# Designing a minibinder for an Actinomadura enzyme

How can a small protein grip a surface where acidic side chains lie beside greasy ones? Carboxylates need polar partners to replace the water they lose, while hydrocarbon favors close packing. Our target, a putative enzyme from Actinomadura citrea related to lactoylglutathione lyase, poses this problem to a 71-residue binder. All structures and outcomes here are computer predictions, not measurements.

Target sequence: MGIRINGIVIDANDLDLLAEFWSRLLGLAITRREDDWISLGPHFAMQKVPEAKGVKNRVHFDLVADDFPQAVALAVELGASPVGEMQEDLWQVWRDPEGNEFCICVS

Starting binder: GLVTFDVRFRDDDGNARRVSLTVDEAEGLTLRQIFQMLLRRAQRQYGASPNVRRAARRAIREVLLAYAAAR

Backbone model:
């Protein structure tokens, strides 16, 4: 008997926009679509919420890029923005289109 | 497989310092996480003064960039 993480849910103001971003960035198919919910496979989803993001997130993804320059180009194309400069030449903080922070790390 | 990161540096006072960390690649740690673990260890061992922090960060960065380039 135990408790385990089943998945991660990101709250979204514009559900379709945010789901499209993460689907394309990570190469994950949309596997369920409801008015207030979009799944990107069994363990990752967005749910629609009315309240805007207010403060820096205390949870974030550490993404690892097989090709860091290509990952940066893709993130920009899809609507992410960098937060400051690359850190230690090893990672960079980014925001998704709704301002959620995440990291892109050198592999 | 097991990888040991052995980082040696001199602080601004000229003292020789060393920090190391062994990880199993199966743990899935990113280089960001490894950097932060090494820096925290250096600060626990030698203090968190600006001089120690600056010297440790530079040395850790160099070791991890070399590791990334080699694989």
């Amino acid at each position: 008997m135990g408790i385990r993480i089943n998945g991660i849910v990101i709250d979204a103001n514009d559900l379709d926009l945010l789901a499209e971003f993460w689907s394309r960035l990570l190469g994950l198919a949309i596997t369920r679509r409801e008015d207030d919910w979009i799944s990107l496979g069994p363990h990752f989803a967005m749910q629609k919420v009315p309240e805007a993001k207010g403060v820096k997130n205390r949870v974030h993804f550490d993404l690892v890029a097989d090709d860091f320059p290509q990952a940066v180009a893709l993130a920009v194309e899809l609507g992410a923005s960098p937060v400051g400069e690359m850190q230690e030449d090893l990672w960079q903080v980014w925001r998704d289109p709704e301002g959620n922070e995440f990291c892109i790390c050198v592999s | 497989g097991l990888v040991t990161f052995d980082v040696r540096f001199r602080d601004d006072d000229g003292n020789a310092r060393r920090v190391s960390l062994t990880v199993d690649e199966a743990e899935g740690l990113t280089l960001r996480q490894i950097f932060q673990m090494l820096l925290r260890r250096a600060q626990r061992q030698y203090g968190a003064s600006p001089n120690v922090r600056r010297a440790a960060r530079r040395a850790i960065r160099e070791v991890l960039l070399a590791y990334a380039a080699a694989r």

Each round mutates the template, the best binder so far, and is judged against it.

## Round 1

Binder Arg32, in helix 1, forms a salt bridge with target Asp62 and packs against Trp91, Cys103 and Cys105. Binder Leu65, in helix 2, touches target Asp89 and Leu90. What follows from Arg32 to Thr with Leu65 to Arg?

Result: The pair is expected to hurt. The binder cannot be placed confidently, so the loss has no clear structural explanation.

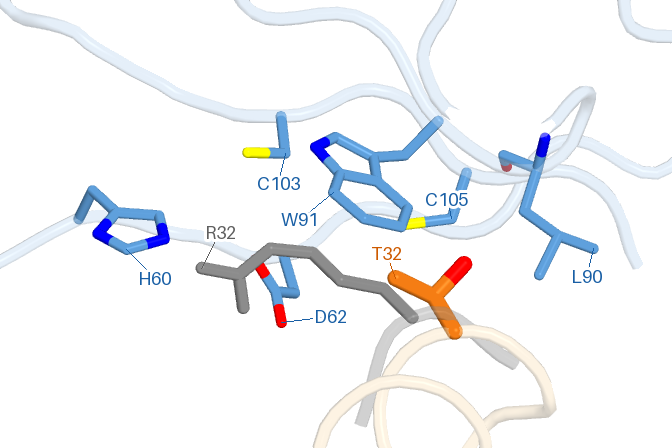
Arg32 to Thr near Asp62 and Trp91, with the old side chain gray, the new one orange and target residues blue. These views use one predicted model apiece and draw its polar contacts as dashes; the text follows the consensus of the predictions, so the two can differ.

## Round 2

What if Arg32, the partner of target Asp62, changes to Lys?

Result: This is expected to help, and Lys32 enters the template. It keeps the salt bridge and packing and adds a hydrogen bond to target His60. The smaller charged tip probably fits better.

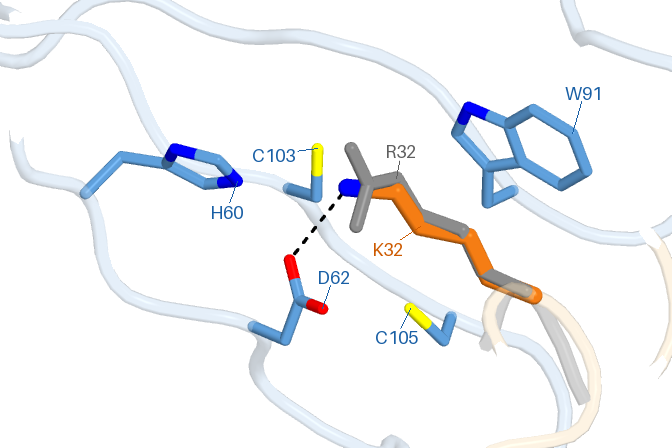
Arg32 to Lys beside target His60, Asp62 and Trp91.

## Round 3

Leu65 rests on target Asp89 and Leu90, while Arg71 grazes target Ser107. How do Leu65 to Asp and Arg71 to Gly fare?

Result: Together they are expected to hurt. Neither new residue holds a contact. Binder Gln36 reaches target Trp91, but binder Lys32 leaves Cys103 and binder Leu64 leaves Leu90. Repulsion between Asp65 and target Asp89 may contribute.

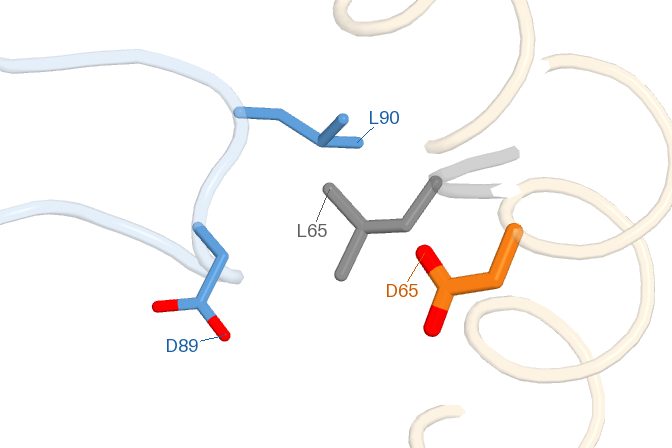
Leu65 to Asp near target Asp89 and Leu90.

## Round 4

Lys32 bonds to target His60 and Asp62, and Leu65 touches target Asp89 and Leu90. What about Lys32 to Thr with Leu65 to Ile?

Result: Expect these to hurt badly. No reliable binding arrangement emerges. Both such cases share Thr32, which casts suspicion on this short, uncharged residue without isolating it.

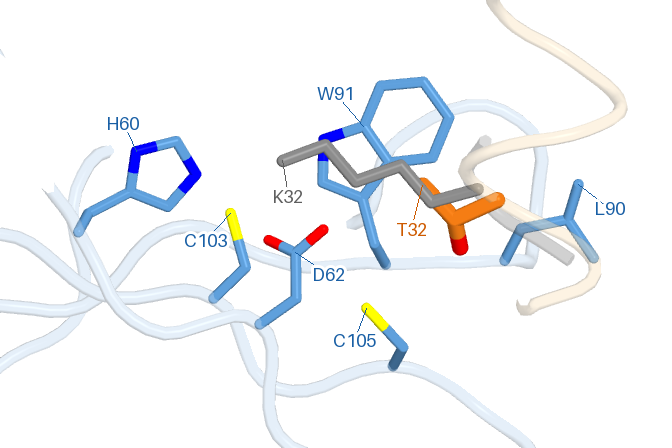
Lys32 to Thr near target His60, Asp62 and Trp91.

## Round 5

Ala68, in helix 2, only brushes target Val106 and Ser107. What does Ala68 to Arg do?

Result: The mutation is expected to help and joins the template. Arg68 packs against Val106 and hydrogen-bonds to the Ser107 backbone, as binder Arg71 now also does. Its length seems to bridge a gap that alanine leaves open.

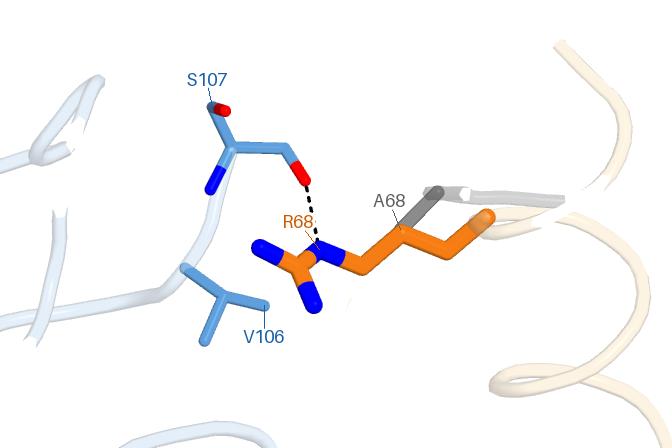
Ala68 to Arg beside target Val106 and Ser107.

## Round 6

Arg17, in strand 2, has no lasting target contact. Does Arg17 to Tyr matter?

Result: Little change is expected, and the template stays. Tyrosine also sits clear of the target, which likely explains the indifference.

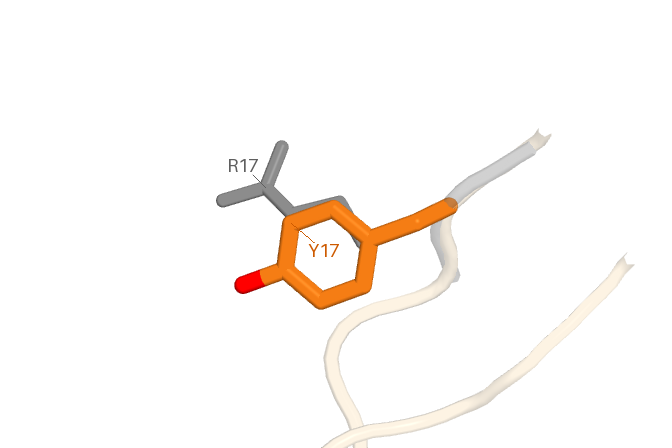
Arg17 to Tyr, with no target residue close enough to draw.

## Round 7

Leu65 now packs only against target Asp89. How does Leu65 to Arg fare alone?

Result: Predicted binding holds level, so Leu65 stays. Arg65 forms a salt bridge with Asp89, perhaps offset by binder Lys32, Gln33 and Leu64 losing target Cys103, Asp62 and Leu90, respectively. This further implicates Thr32 in round 1.

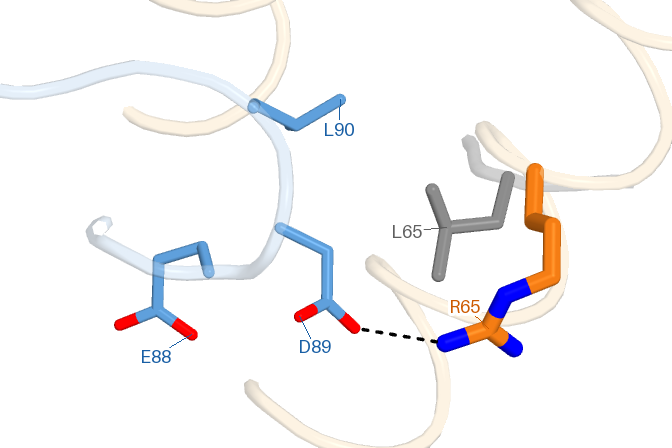
Leu65 to Arg near target Glu88, Asp89 and Leu90.

## Round 8

Neither Arg18, in strand 2, nor Ala42, in helix 1, steadily touches the target. What comes of Arg18 to Ser with Ala42 to Val?

Result: The pair is expected to make little difference and is not kept. Both replacements remain off the interface.

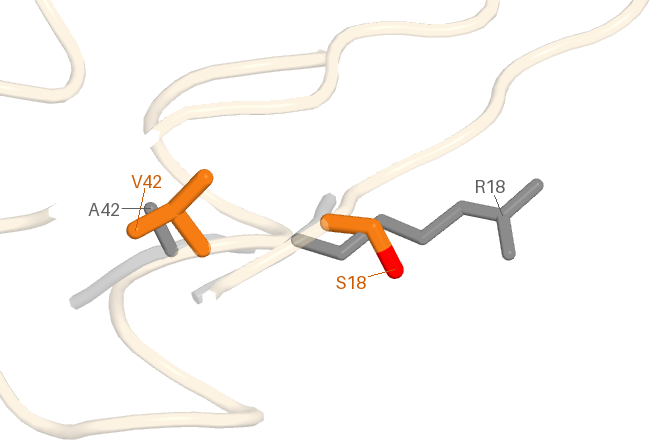
Arg18 to Ser and Ala42 to Val, with no target residue close enough to draw.

## Round 9

Lys32 combines packing with bonds to target His60 and Asp62. What happens with Lys32 to Tyr?

Result: Tyrosine is expected to hurt greatly. It touches target Asp62, Trp91 and Cys105, but the salt bridge and His60 hydrogen bond disappear. Added contacts from binder Arg57 and Arg61 apparently cannot compensate.

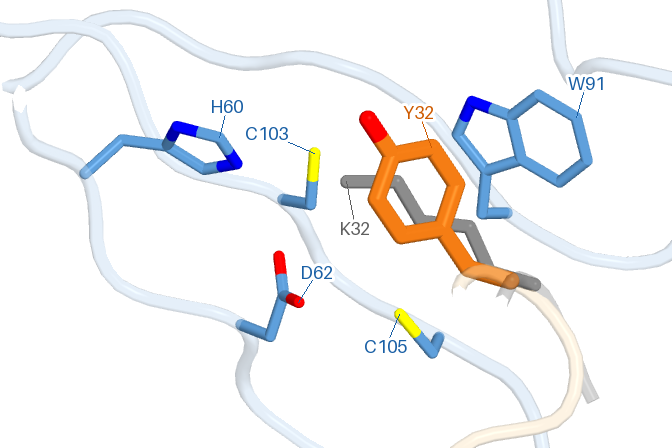
Lys32 to Tyr beside target His60, Asp62 and Trp91.

## Round 10

Phe35, in helix 1, lies against target Glu88, Leu90 and Trp91. How does Phe35 to Met compare?

Result: The swap is expected to hurt. Methionine keeps the same neighbors, so contacts alone do not explain this. A flat, rigid ring may fill the space better than a flexible chain.

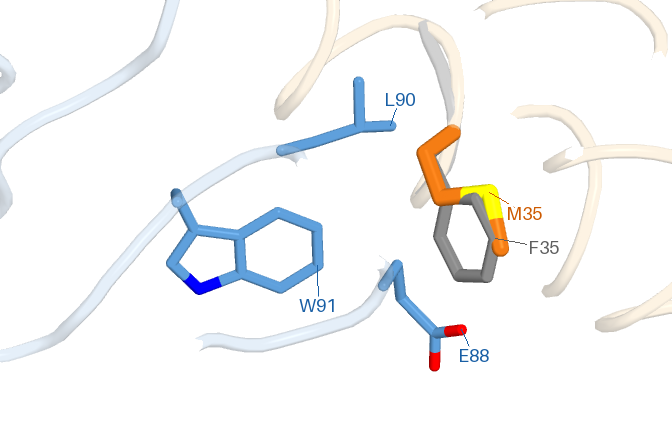
Phe35 to Met against target Glu88, Leu90 and Trp91.

## Round 11

Phe35 covers target Glu88, Leu90 and Trp91, while Arg57, in helix 2, pairs with Glu88. What if Phe35 to Met accompanies Arg57 to Phe?

Result: This is expected to hurt severely. Met35 retains only Trp91 and Phe57 finds no partner. Binder Arg61 gains a salt bridge to target Asp89 as Leu65 leaves it. Since Met35 alone costs less, losing Arg57's salt bridge probably adds damage.

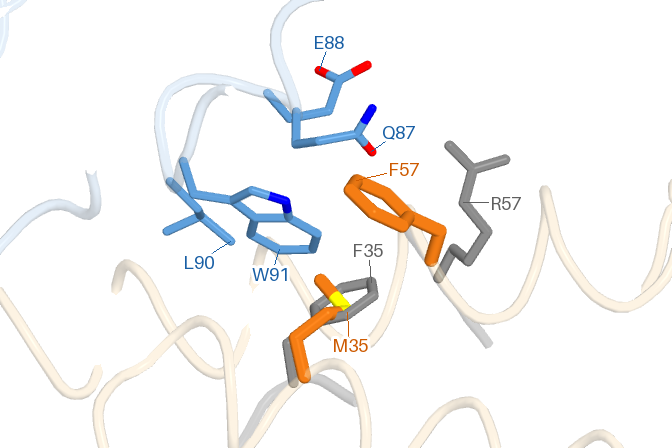
Phe35 to Met and Arg57 to Phe near target Glu88, Leu90 and Trp91.

## Round 12

Leu31, in helix 1, packs against target Leu90. What is the effect of Leu31 to Gly?

Result: Expect it to hurt considerably. Glycine scarcely reaches Leu90, and binder Gln33 and Arg61 lose their bonds to target Asp62 and Glu88. Removing hydrophobic bulk, and perhaps loosening the helix, may unsettle the wider interface.

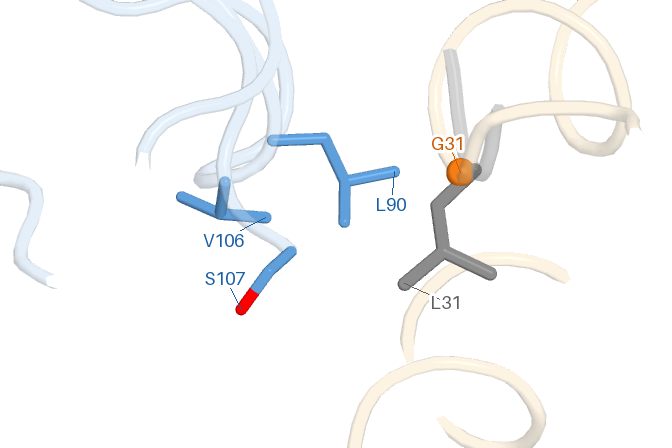
Leu31 to Gly near target Leu90, Val106 and Ser107.

## Round 13

Lys32 lays its chain against target Trp91, Cys103 and Cys105, with its tip at His60 and Asp62. What about Lys32 to Leu?

Result: Leucine is expected to hurt sharply. The hydrophobic packing survives, but the polar bonds vanish. As with tyrosine, the missing positive charge is the likely cause.

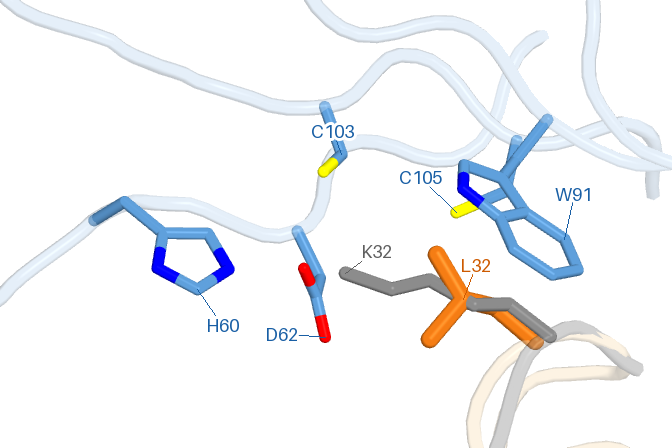
Lys32 to Leu among target Asp62, Trp91, Cys103 and Cys105.

## Round 14

Arg61, in helix 2, forms a salt bridge with target Glu88, and Arg71 bonds to the target's Ser107 backbone. Where do Arg61 to Glu and Arg71 to Tyr lead?

Result: The combination is expected to hurt heavily. Glu61 brings negative charge close to target Glu88 and Asp89, and Tyr71 loses contact. Repulsion is plausible, though either mutation could contribute.

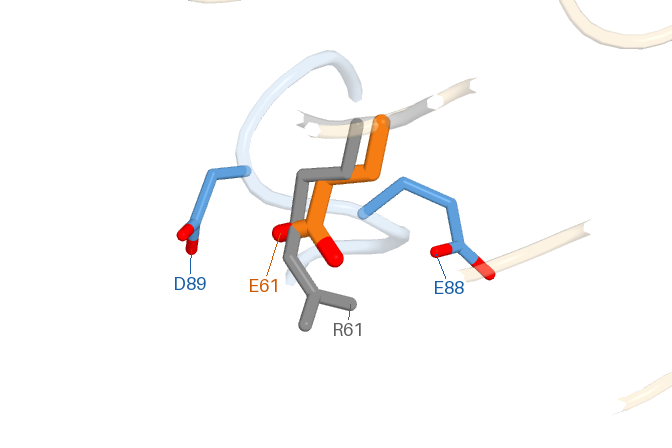
Arg61 to Glu near target Glu88 and Asp89.

## Round 15

Phe35 touches target Glu88, Leu90 and Trp91. How does Phe35 to Glu perform?

Result: It is expected to hurt a great deal. Only the Leu90 contact remains. A carboxylate probably suits neither the greasy surface nor the neighboring acid.

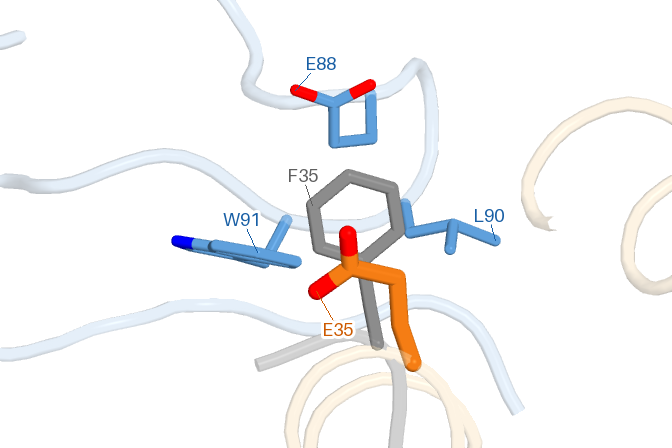
Phe35 to Glu near target Glu88, Leu90 and Trp91.

## Round 16

Phe35 packs across target Glu88, Leu90 and Trp91, and Arg57 pairs with Glu88. What do Phe35 to Trp and Arg57 to Met bring?

Result: These are expected to hurt. Trp35 keeps the same neighbors, while Met57 only skims Glu88. The lost salt bridge, the larger ring or both may be responsible.

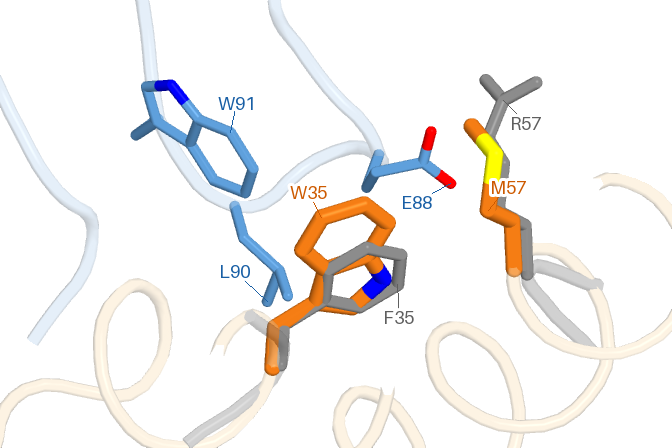
Phe35 to Trp and Arg57 to Met near target Glu88, Leu90 and Trp91.

## Round 17

Thr30, in the loop before helix 1, lightly touches target Asp62 and Val64, while Ala42 has no steady contact. What about Thr30 to Ile with Ala42 to Val?

Result: The pair is expected to help, and both enter the template. Ile30 packs against target Asp62, Val64 and Cys105, although binder Lys32 leaves Cys103. Val42 stays off the interface, as in round 8, so isoleucine's added hydrocarbon is the likelier cause, though it is never tested alone.

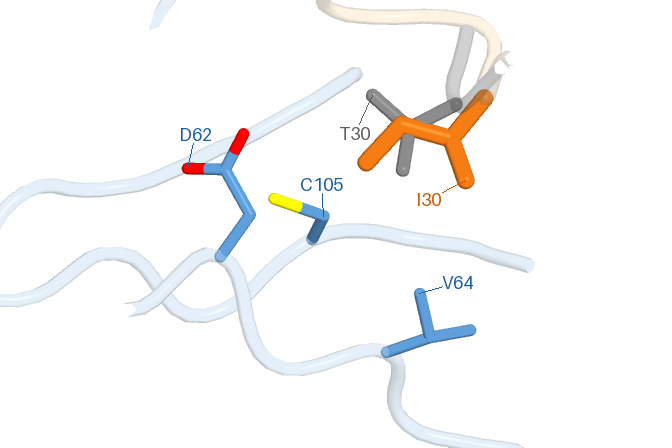
Thr30 to Ile beside target Asp62, Val64 and Cys105.

## Round 18

Phe35 meets acidic Glu88 as well as Leu90 and Trp91 on the target. What does Phe35 to Arg do?

Result: Arginine is expected to hurt markedly. It keeps those neighbors and forms a salt bridge with Glu88, but binder Arg61 loses its own bridge there and its packing against target Asp89. The arginines may compete, and charge probably fits this greasy spot poorly.

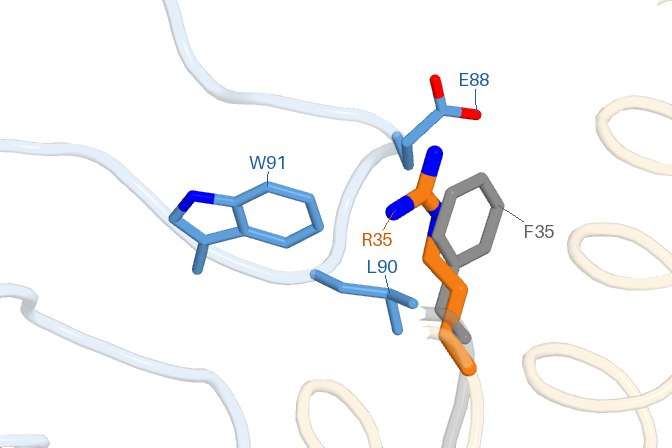
Phe35 to Arg against target Glu88, Leu90 and Trp91.

## What this target wants

The best design comes from round 17 and carries Thr30 to Ile, Arg32 to Lys, Ala42 to Val and Ala68 to Arg. It is predicted to bind far better than the starting binder, with a confidently modelled interface.

Final binder: GLVTFDVRFRDDDGNARRVSLTVDEAEGLILKQIFQMLLRRVQRQYGASPNVRRAARRAIREVLLAYRAAR

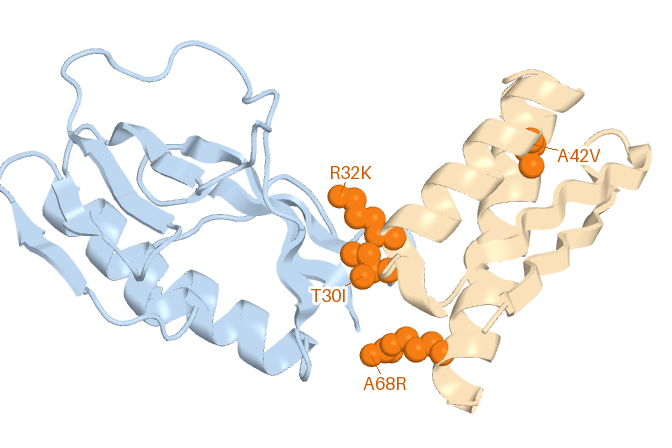
The final complex, with the target pale blue, the binder pale orange and side chains that differ from the start as orange spheres.

Around helix 1, the predictions favor lysine at binder position 32, reaching past target Trp91 and Cys105 to His60 and Asp62, with binder Gln33 also bonding to Asp62. Beside it they favor hydrophobic packing: Leu31 on target Leu90, Phe35 on Leu90 and Trp91, and probably Ile30 on Val64.

Along helix 2, they favor arginines at 57 and 61 facing target Glu88, and at 68 reaching Val106 and Ser107. Position 65 accepts leucine or arginine.

They disfavor uncharged residues at 32, glycine at 31, methionine or charge at 35, and probably acids facing target Glu88 and Asp89. A new salt bridge offers no predicted gain here when existing contacts are lost along with it.